The target was a cold-shock protein from Acidimicrobiia.

Target sequence (possibly one domain of the protein): MQGVIKSYDPVTGDGVLVNEADLADIDLAADALEGSLFRMLRQGQRVQFDLDENGRATRLRLGSEVDMGTPEF

Starting nanobody, numbered sequentially along the chain: EVQLAESGGGLVEPGGSLRLSCAASGRTSNILYMGWGRQAPGKQRELVATIFDNGIILYVDSVKGRFTISRDNAKNTVYLQMNSLKPEDTAVYYCNAAINIRRGRTEDSWGQGTQVTVSS

Here is the predicted structure of the unmutated complex.
């Protein structure tokens, strides 16, 4: 799944992203950045994520190449 | 706080076009992004288009290719150009803004809405 970071508090780890598919807000899970390359998130940052059992966004991936310039080939 | 004023709604035939405007006033420096939602009779309000400060634009699939969101930063105004309108687009359209209320915390603000009716 993909989305865009709406807000993030680096002190508490609380945050919200906008789901690209339906523009709905999805809360970040407490473990959202565990195992990722992210040390913080910024508003407007595009990410990939999975939903946990509570419907929160987890396993955020750097998608470090979110704008990977994927060849059209 | 932030006040949102929508305009541009009306009655239009299927296939027609309308352009909605939303002017933000008040503490507009707290706005993180703006967008549009709509609520059809008997349905829940849904966001349809969002424009972020960094220029990222998102649309729901049902309006892609027909609606275009744009922004005039100097006026704190967003626009929704709606083309190829269908009866299914009939709804009250609400301007939306995400407001920074403190570090890492946001709250949505909504306008009073403007009626769009697509009918022959």
């Amino acid at each position: 799944m993909q989305g865009v970071i709406k807000s993030y508090d680096p002190v508490t780890g609380d945050g919200v992203l906008v789901n690209e598919a339906d523009l709905a807000d999805i809360d970040l899970a407490a473990d959202a950045l565990e195992g990722s390359l992210f040390r913080m998130l910024r508003q407007g940052q595009r990410v990939q994520f999975d939903l946990d059992e509570n419907g929160r966004a987890t396993r955020l991936r750097l998608g470090s190449e979110v704008d990977m310039g994927t060849p059209e080939f | 706080e932030v006040q949102l004023a929508e305009s541009g709604g009306g009655l239009v035939e299927p296939g027609g076009s309308l352009r909605l405007s939303c002017a933000a006033s008040g503490r507009t420096s707290n706005i993180l992004y703006m967008g549009w939602g709509r609520q059809a009779p008997g349905k829940q309000r849904e966001l349809v288009a969002t424009i972020f400060d960094n220029g990222i634009i998102l649309y729901v699939d049902s309006v892609k290719g027909r609606f275009t969101i744009s922004r005039d930063n100097a006026k704190n105004t967003v626009y929704l150009q709606m083309n190829s309108l269908k009866p299914e687009d009939t709804a009250v359209y609400y301007c939306n803004a995400a407001i920074n209320i403190r570090r890492g915390r946001t709250e949505d603000s909504w306008g009073q809405g403007t009626q769009v009716t697509v009918s022959s």

All structures and outcomes here came from computational predictions of the binding interface, and none was measured.

With Phe52→Leu in CDR2, the nanobody was predicted to grip the target more loosely than the starting design did. Phe52 had rested against Val4 and Val18, hydrophobic residues on the target's strands, and the variant could not be placed reliably. Leucine is also hydrophobic, but it may have been too small to cover that patch as a flat ring did.

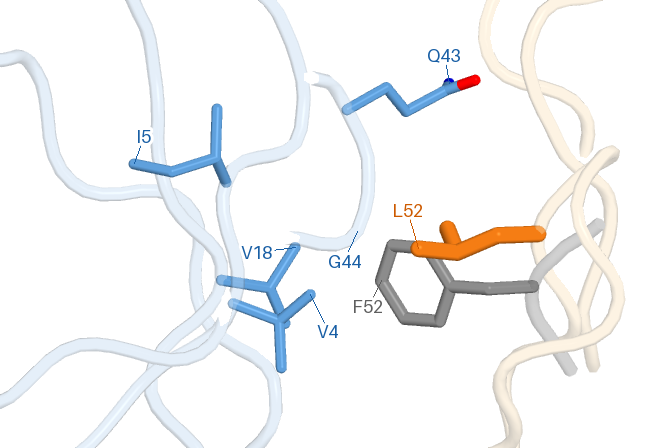
Phe52→Leu near target Val4, Val18 and Gly44, with the old side chain in gray, the new one in orange and target residues in blue. Only one of the repeated predictions is pictured each time, with dashes for its possible hydrogen bonds; a bond that most other predictions lack is treated as absent in the text.

Given Thr106→Ile in CDR3, the model expected weaker binding than for the starting design. Threonine had lain against the target's Lys6, whereas the isoleucine variant had no dependable binding geometry. The mutation both added bulk and removed a hydroxyl, and this variant alone could not separate the two effects.

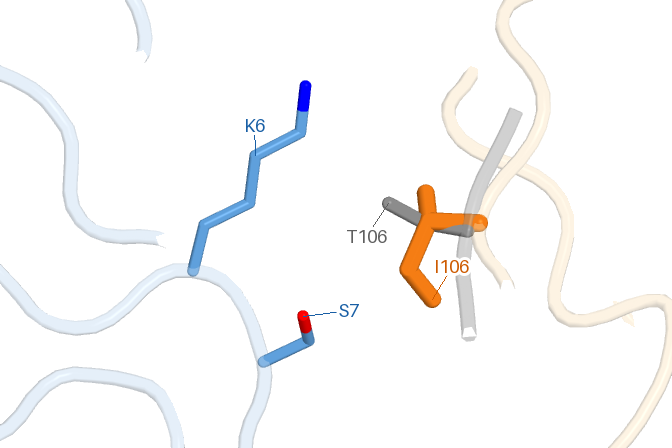
Thr106→Ile beside target Lys6 and Ser7.

Judged against the starting design, Leu58→Phe in CDR2 reduced predicted binding. Leu58 had contacted the target's Val4 and Leu23, and with phenylalanine the model could not settle on a complex. A rigid ring presumably fitted that spot less well than a branched aliphatic side chain.

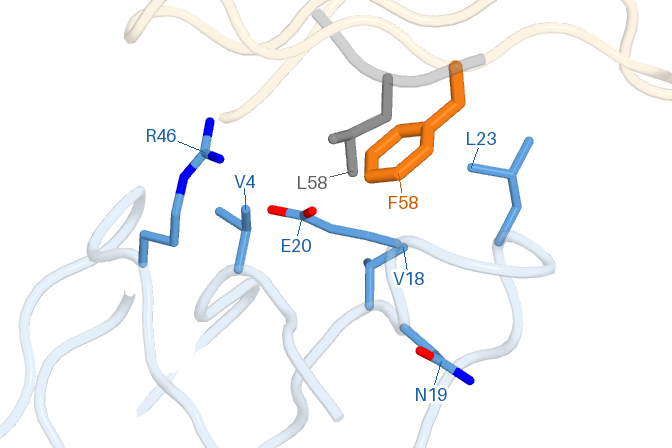
Leu58→Phe with target Val4, Val18, Glu20 and Leu23.

For Ala98→Ile in CDR3, computed binding deteriorated versus the starting design. Alanine's methyl group had sat against the target's Lys6, and the variant's placement was uncertain. There may have been no room for a larger side chain so close to that lysine.

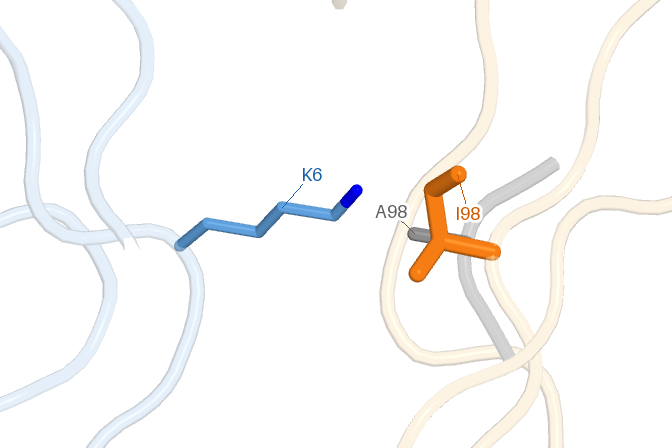
Ala98→Ile next to target Lys6.

Following Arg105→His in CDR3, predicted affinity increased over the starting design. Arginine had formed a salt bridge with the target's Asp14, while the shorter, mostly neutral histidine only grazed Ser7 and Asp9. Elsewhere, binder Leu32 met Lys6, Thr50 met Leu23 and Leu58 met Glu20, although Leu32 lost its backbone hydrogen bond to Gln43. The benefit therefore seemed to come from the interface resettling more than from histidine itself. This variant became the current lead.

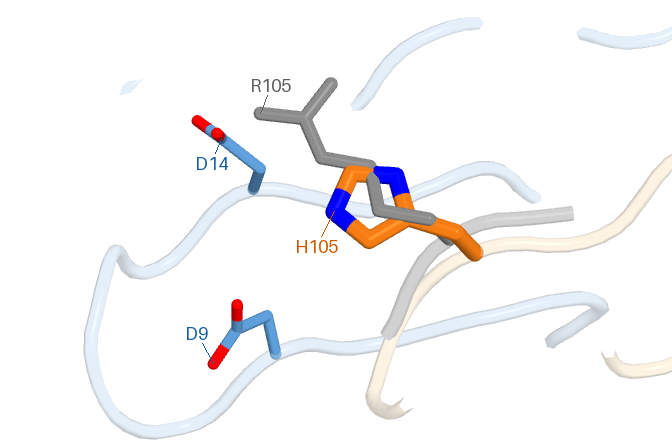
Arg105→His with target Asp9 and Asp14.

Against the current lead, Tyr59→Trp in CDR2 was predicted to make a far poorer binder. Tyr59 had only brushed the target's Glu20 and Leu23, yet the variant yielded no trustworthy complex. Such light contacts did not explain so large a loss, though the bigger ring might have disturbed the neighboring Leu58 and Val60.

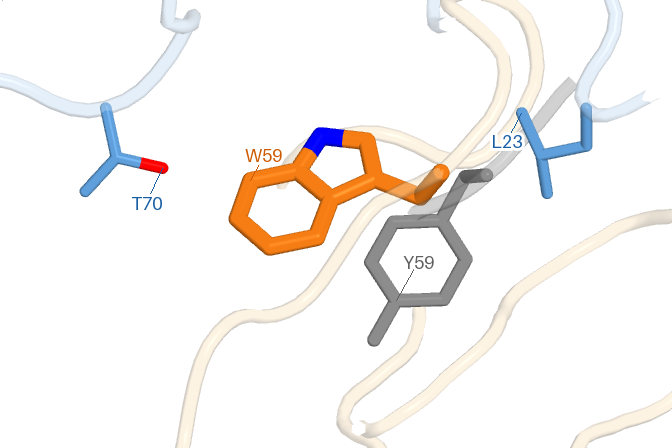
Tyr59→Trp with target Leu23 and Thr70.

With Asp108→Asn in CDR3, the modelled grip was much looser than the current lead's. Asp108 had made a salt bridge with the target's Lys6 while sitting near the like-charged Asp25, and the asparagine variant could not be positioned with confidence. Asparagine keeps roughly the shape but drops the charge, so the attraction to Lys6 probably mattered more than any repulsion from Asp25.

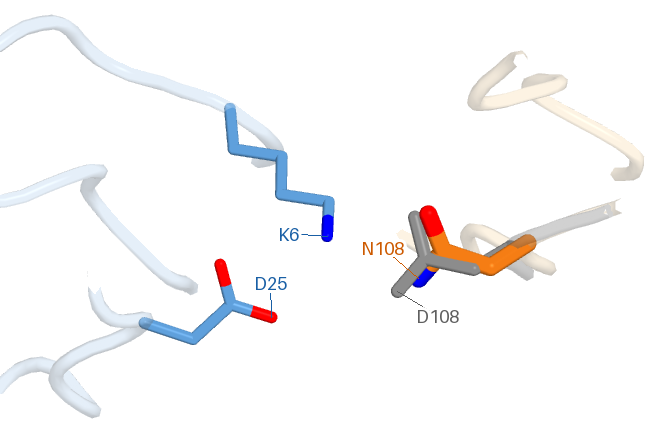
Asp108→Asn, laid onto the earlier design's pose, with target Lys6 and Asp25.

Given Leu32→Ser in CDR1, the model expected weaker binding than for the current lead. Leucine had leaned on the target's Lys6 and Gln43, whereas serine offered only a backbone hydrogen bond to Gln43. Binder Arg103 gained contact with Asp9, but Ile56 came away from Val4. A small polar residue likely could not replace leucine's packing against those long side chains.

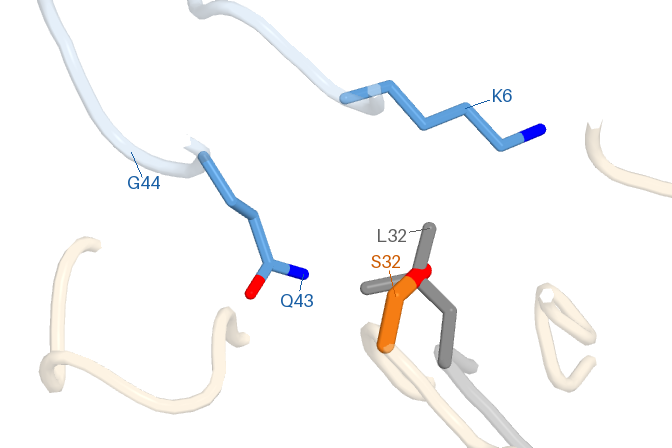
Leu32→Ser near target Lys6, Gln43 and Gly44.

Judged against the current lead, Leu32→Val improved predicted binding. Valine kept leucine's contacts with the target's Lys6 and Gln43 and added the backbone hydrogen bond to Gln43. Binder Ile56 reached Arg46, Arg103 reached Asp9, Asn100 moved its hydrogen bond from Gln43 to Ser7, and Tyr33 lost its hydrogen bond to Lys6. Since serine had also made the backbone bond, valine's advantage plausibly lay in allowing it while still providing nonpolar packing. The mutation joined His105 in the current lead.

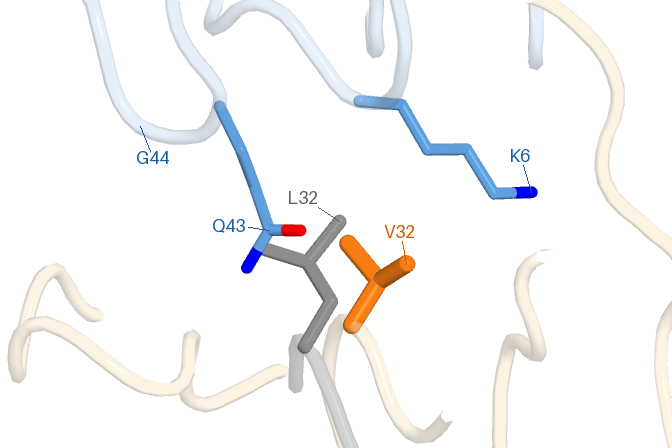
Leu32→Val near target Lys6, Gln43 and Gly44.

For Thr106→Val, computed binding held about steady, and the current lead stayed as it was. Threonine had both touched and hydrogen-bonded to the target's Lys6, while valine simply lay against Lys6 and Ser7. Binder Tyr33 and Asn100 regained their bonds to Lys6 and Gln43, and Phe52 reached Gly44, but Val32 left Lys6, and Asn100 and Gly104 lost bonds to Ser7. The hydroxyl thus looked dispensable, suggesting that isoleucine's problem had been size, although it was tested in an earlier background.

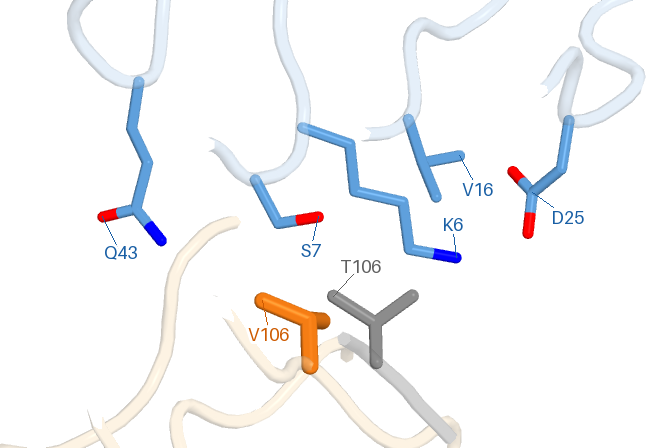
Thr106→Val with target Lys6, Ser7 and Gln43.

Following Asn100→Ser in CDR3, predicted affinity stayed near the current lead's, and the mutation was not kept. Asparagine had hydrogen-bonded to the target's Ser7, while the shorter serine made no lasting contact. That bond apparently contributed little, as often happens when water can take a partner's place.

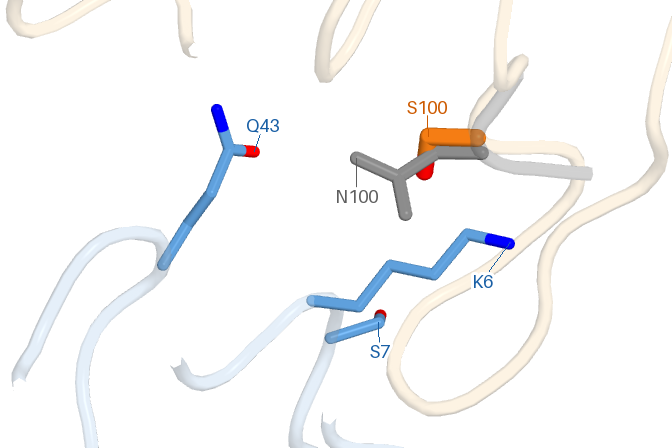
Asn100→Ser with target Lys6, Ser7 and Gln43.

Against the current lead, Phe52→Trp was predicted to make a better binder. Tryptophan retained the contacts with the target's Val4 and Val18 and extended to Ile5, Lys6 and Gly44. Binder Tyr33 recovered its hydrogen bond to Lys6 and Asn100 switched from Ser7 to Gln43, while Val32 left Lys6 and Thr50 left Leu23. Together with the leucine result, this suggested that the patch rewarded broad aromatic coverage. Trp52 was carried forward with Val32 and His105.

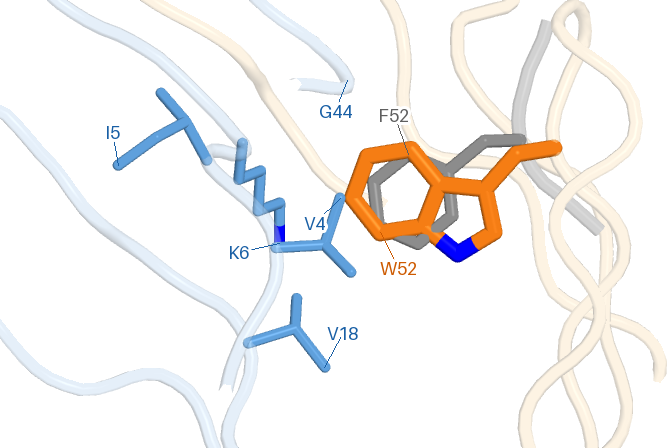
Phe52→Trp with target Val4, Ile5, Lys6, Val18 and Gly44.

With Ile99→Val in CDR3, the nanobody was predicted to hold the target about as tightly as the current lead, which was retained. Neither residue made persistent contact with the target, so trimming a methyl group there probably left the interface alone.

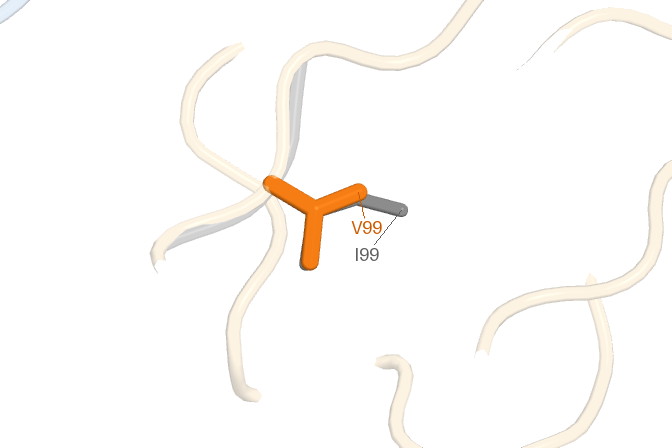
Ile99→Val, with no target residue close enough to be drawn.

Given Met34→Leu in CDR1, the model expected essentially unaltered binding, and the current lead kept methionine. Neither side chain engaged the target consistently. This position usually faces the nanobody's core, where a similarly sized hydrophobic residue could plausibly substitute.

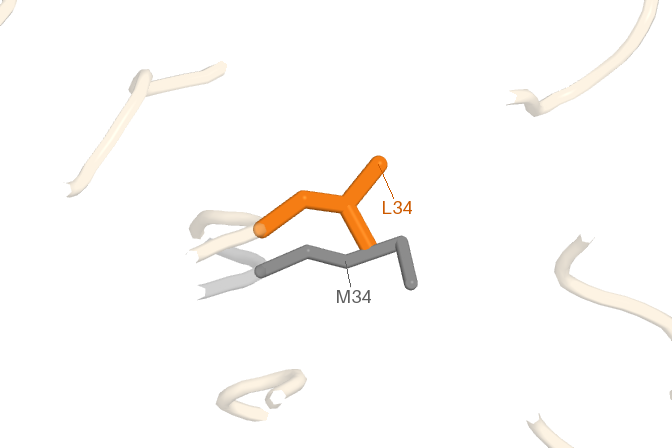
Met34→Leu, with no target residue near enough to be shown.

Judged against the current lead, Tyr33→Phe in CDR1 made little difference to predicted binding and was not adopted. Phenylalanine preserved the ring's contacts with the target's Lys6 and Val18 but lost the hydrogen bond to Lys6. The ring therefore seemed to be the useful part of this residue.

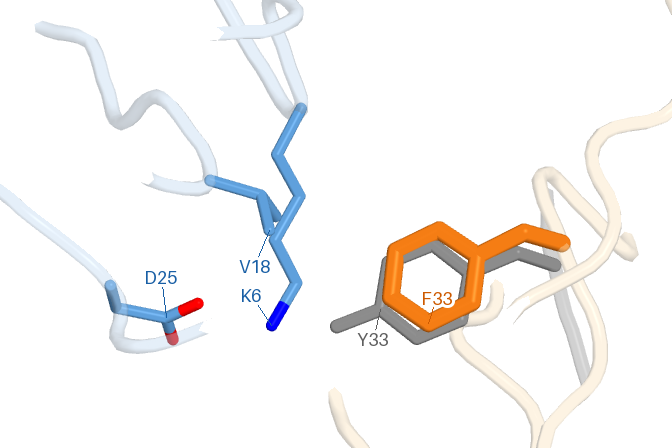
Tyr33→Phe with target Lys6, Val18 and Asp25.

For Leu58→Asn, computed binding deteriorated sharply versus the current lead. Leucine had nestled against the target's Val4, Glu20 and Leu23, and no credible arrangement emerged with asparagine. A polar amide of similar size is a poor partner for valine and leucine. Considering phenylalanine too, this site appeared to need both nonpolar character and the right shape.

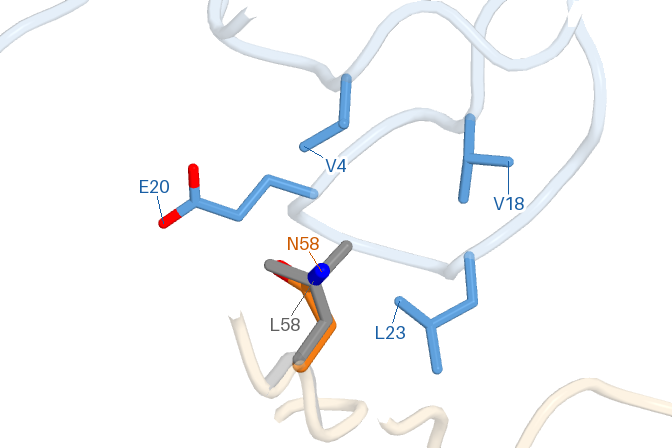
Leu58→Asn, laid onto the earlier design's pose, with target Val4, Val18, Glu20 and Leu23.

Following Ile56→Val in CDR2, predicted affinity was roughly maintained, and the current lead did not change. Isoleucine had rested on the target's Val4 and Arg46, whereas valine only skimmed those residues and Gly44. Binder Leu58 also lost contact with Glu20. Close packing at these spots seemed to add little.

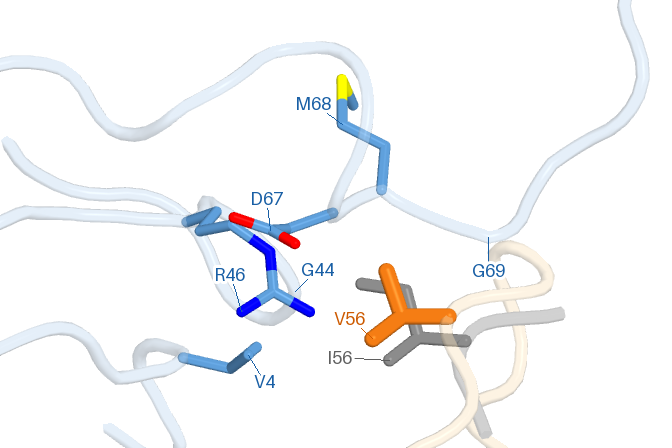
Ile56→Val with target Val4, Gly44 and Arg46.

Against the current lead, Asn100→Ile was predicted to leave binding about unchanged, so it was not kept. Asparagine's hydrogen bond to the target's Gln43 gave way to glancing contacts with Ser7 and Gln43. Binder Val32 returned to Lys6, and His105 touched and hydrogen-bonded to Asp14. Those gains may have offset the loss, but the serine result also suggested that position 100 was simply permissive.

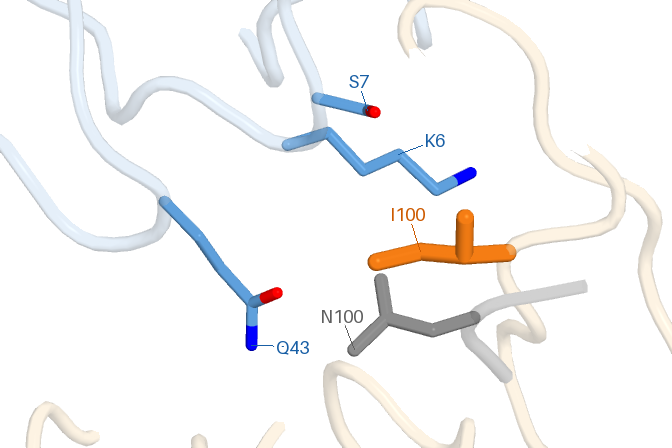
Asn100→Ile with target Lys6, Ser7 and Gln43.

The best design overall carried Leu32→Val/Phe52→Trp/Arg105→His. It was predicted to bind far better than the starting nanobody, with a confidently modelled interface.

Final sequence: EVQLAESGGGLVEPGGSLRLSCAASGRTSNIVYMGWGRQAPGKQRELVATIWDNGIILYVDSVKGRFTISRDNAKNTVYLQMNSLKPEDTAVYYCNAAINIRRGHTEDSWGQGTQVTVSS

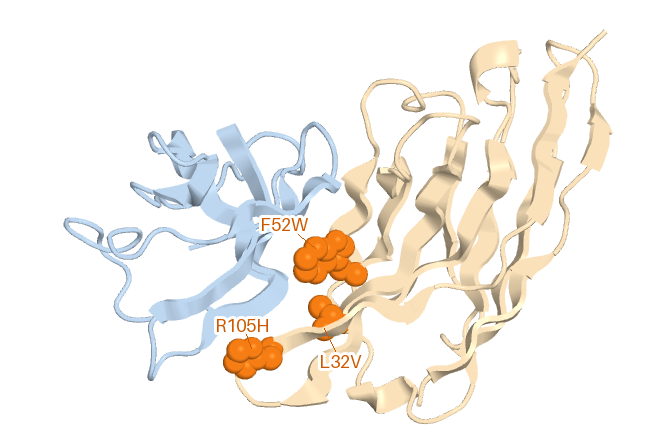
The whole final complex, with the target in pale blue, the binder in pale orange and the side chains that differ from the start as orange spheres.

On this target, the predictions favored nonpolar coverage of the surface formed by Val4, Val18 and Leu23. That meant a large aromatic at binder position 52, with tryptophan the best of those tried, and leucine at 58. The ring at 33 also covered Val18 and Lys6, and either tyrosine or phenylalanine served.

Around the target's Lys6, the predictions favored a negative charge at binder position 108, even with Asp25 nearby, and small side chains: alanine at 98 and threonine or valine at 106. Compact, nonpolar valine suited position 32 beside Gln43, and histidine was preferred to arginine at 105 despite making no steady contact in the final model. That model also placed binder Leu47 on Leu23, Val60 on Asp22, Asn54 in a hydrogen bond with Gly44's backbone and Arg103 in a salt bridge with Asp9, but those positions were never varied.

The mutations to avoid, by these predictions, were leucine at 52, phenylalanine or asparagine at 58, tryptophan at 59, serine at 32, isoleucine at 98 or 106, and loss of the charge at 108. Positions 34, 56, 99 and 100 tolerated the substitutions tried. Overall, well-fitted packing and the salt bridge to Lys6 appeared to matter more than any single side-chain hydrogen bond tested.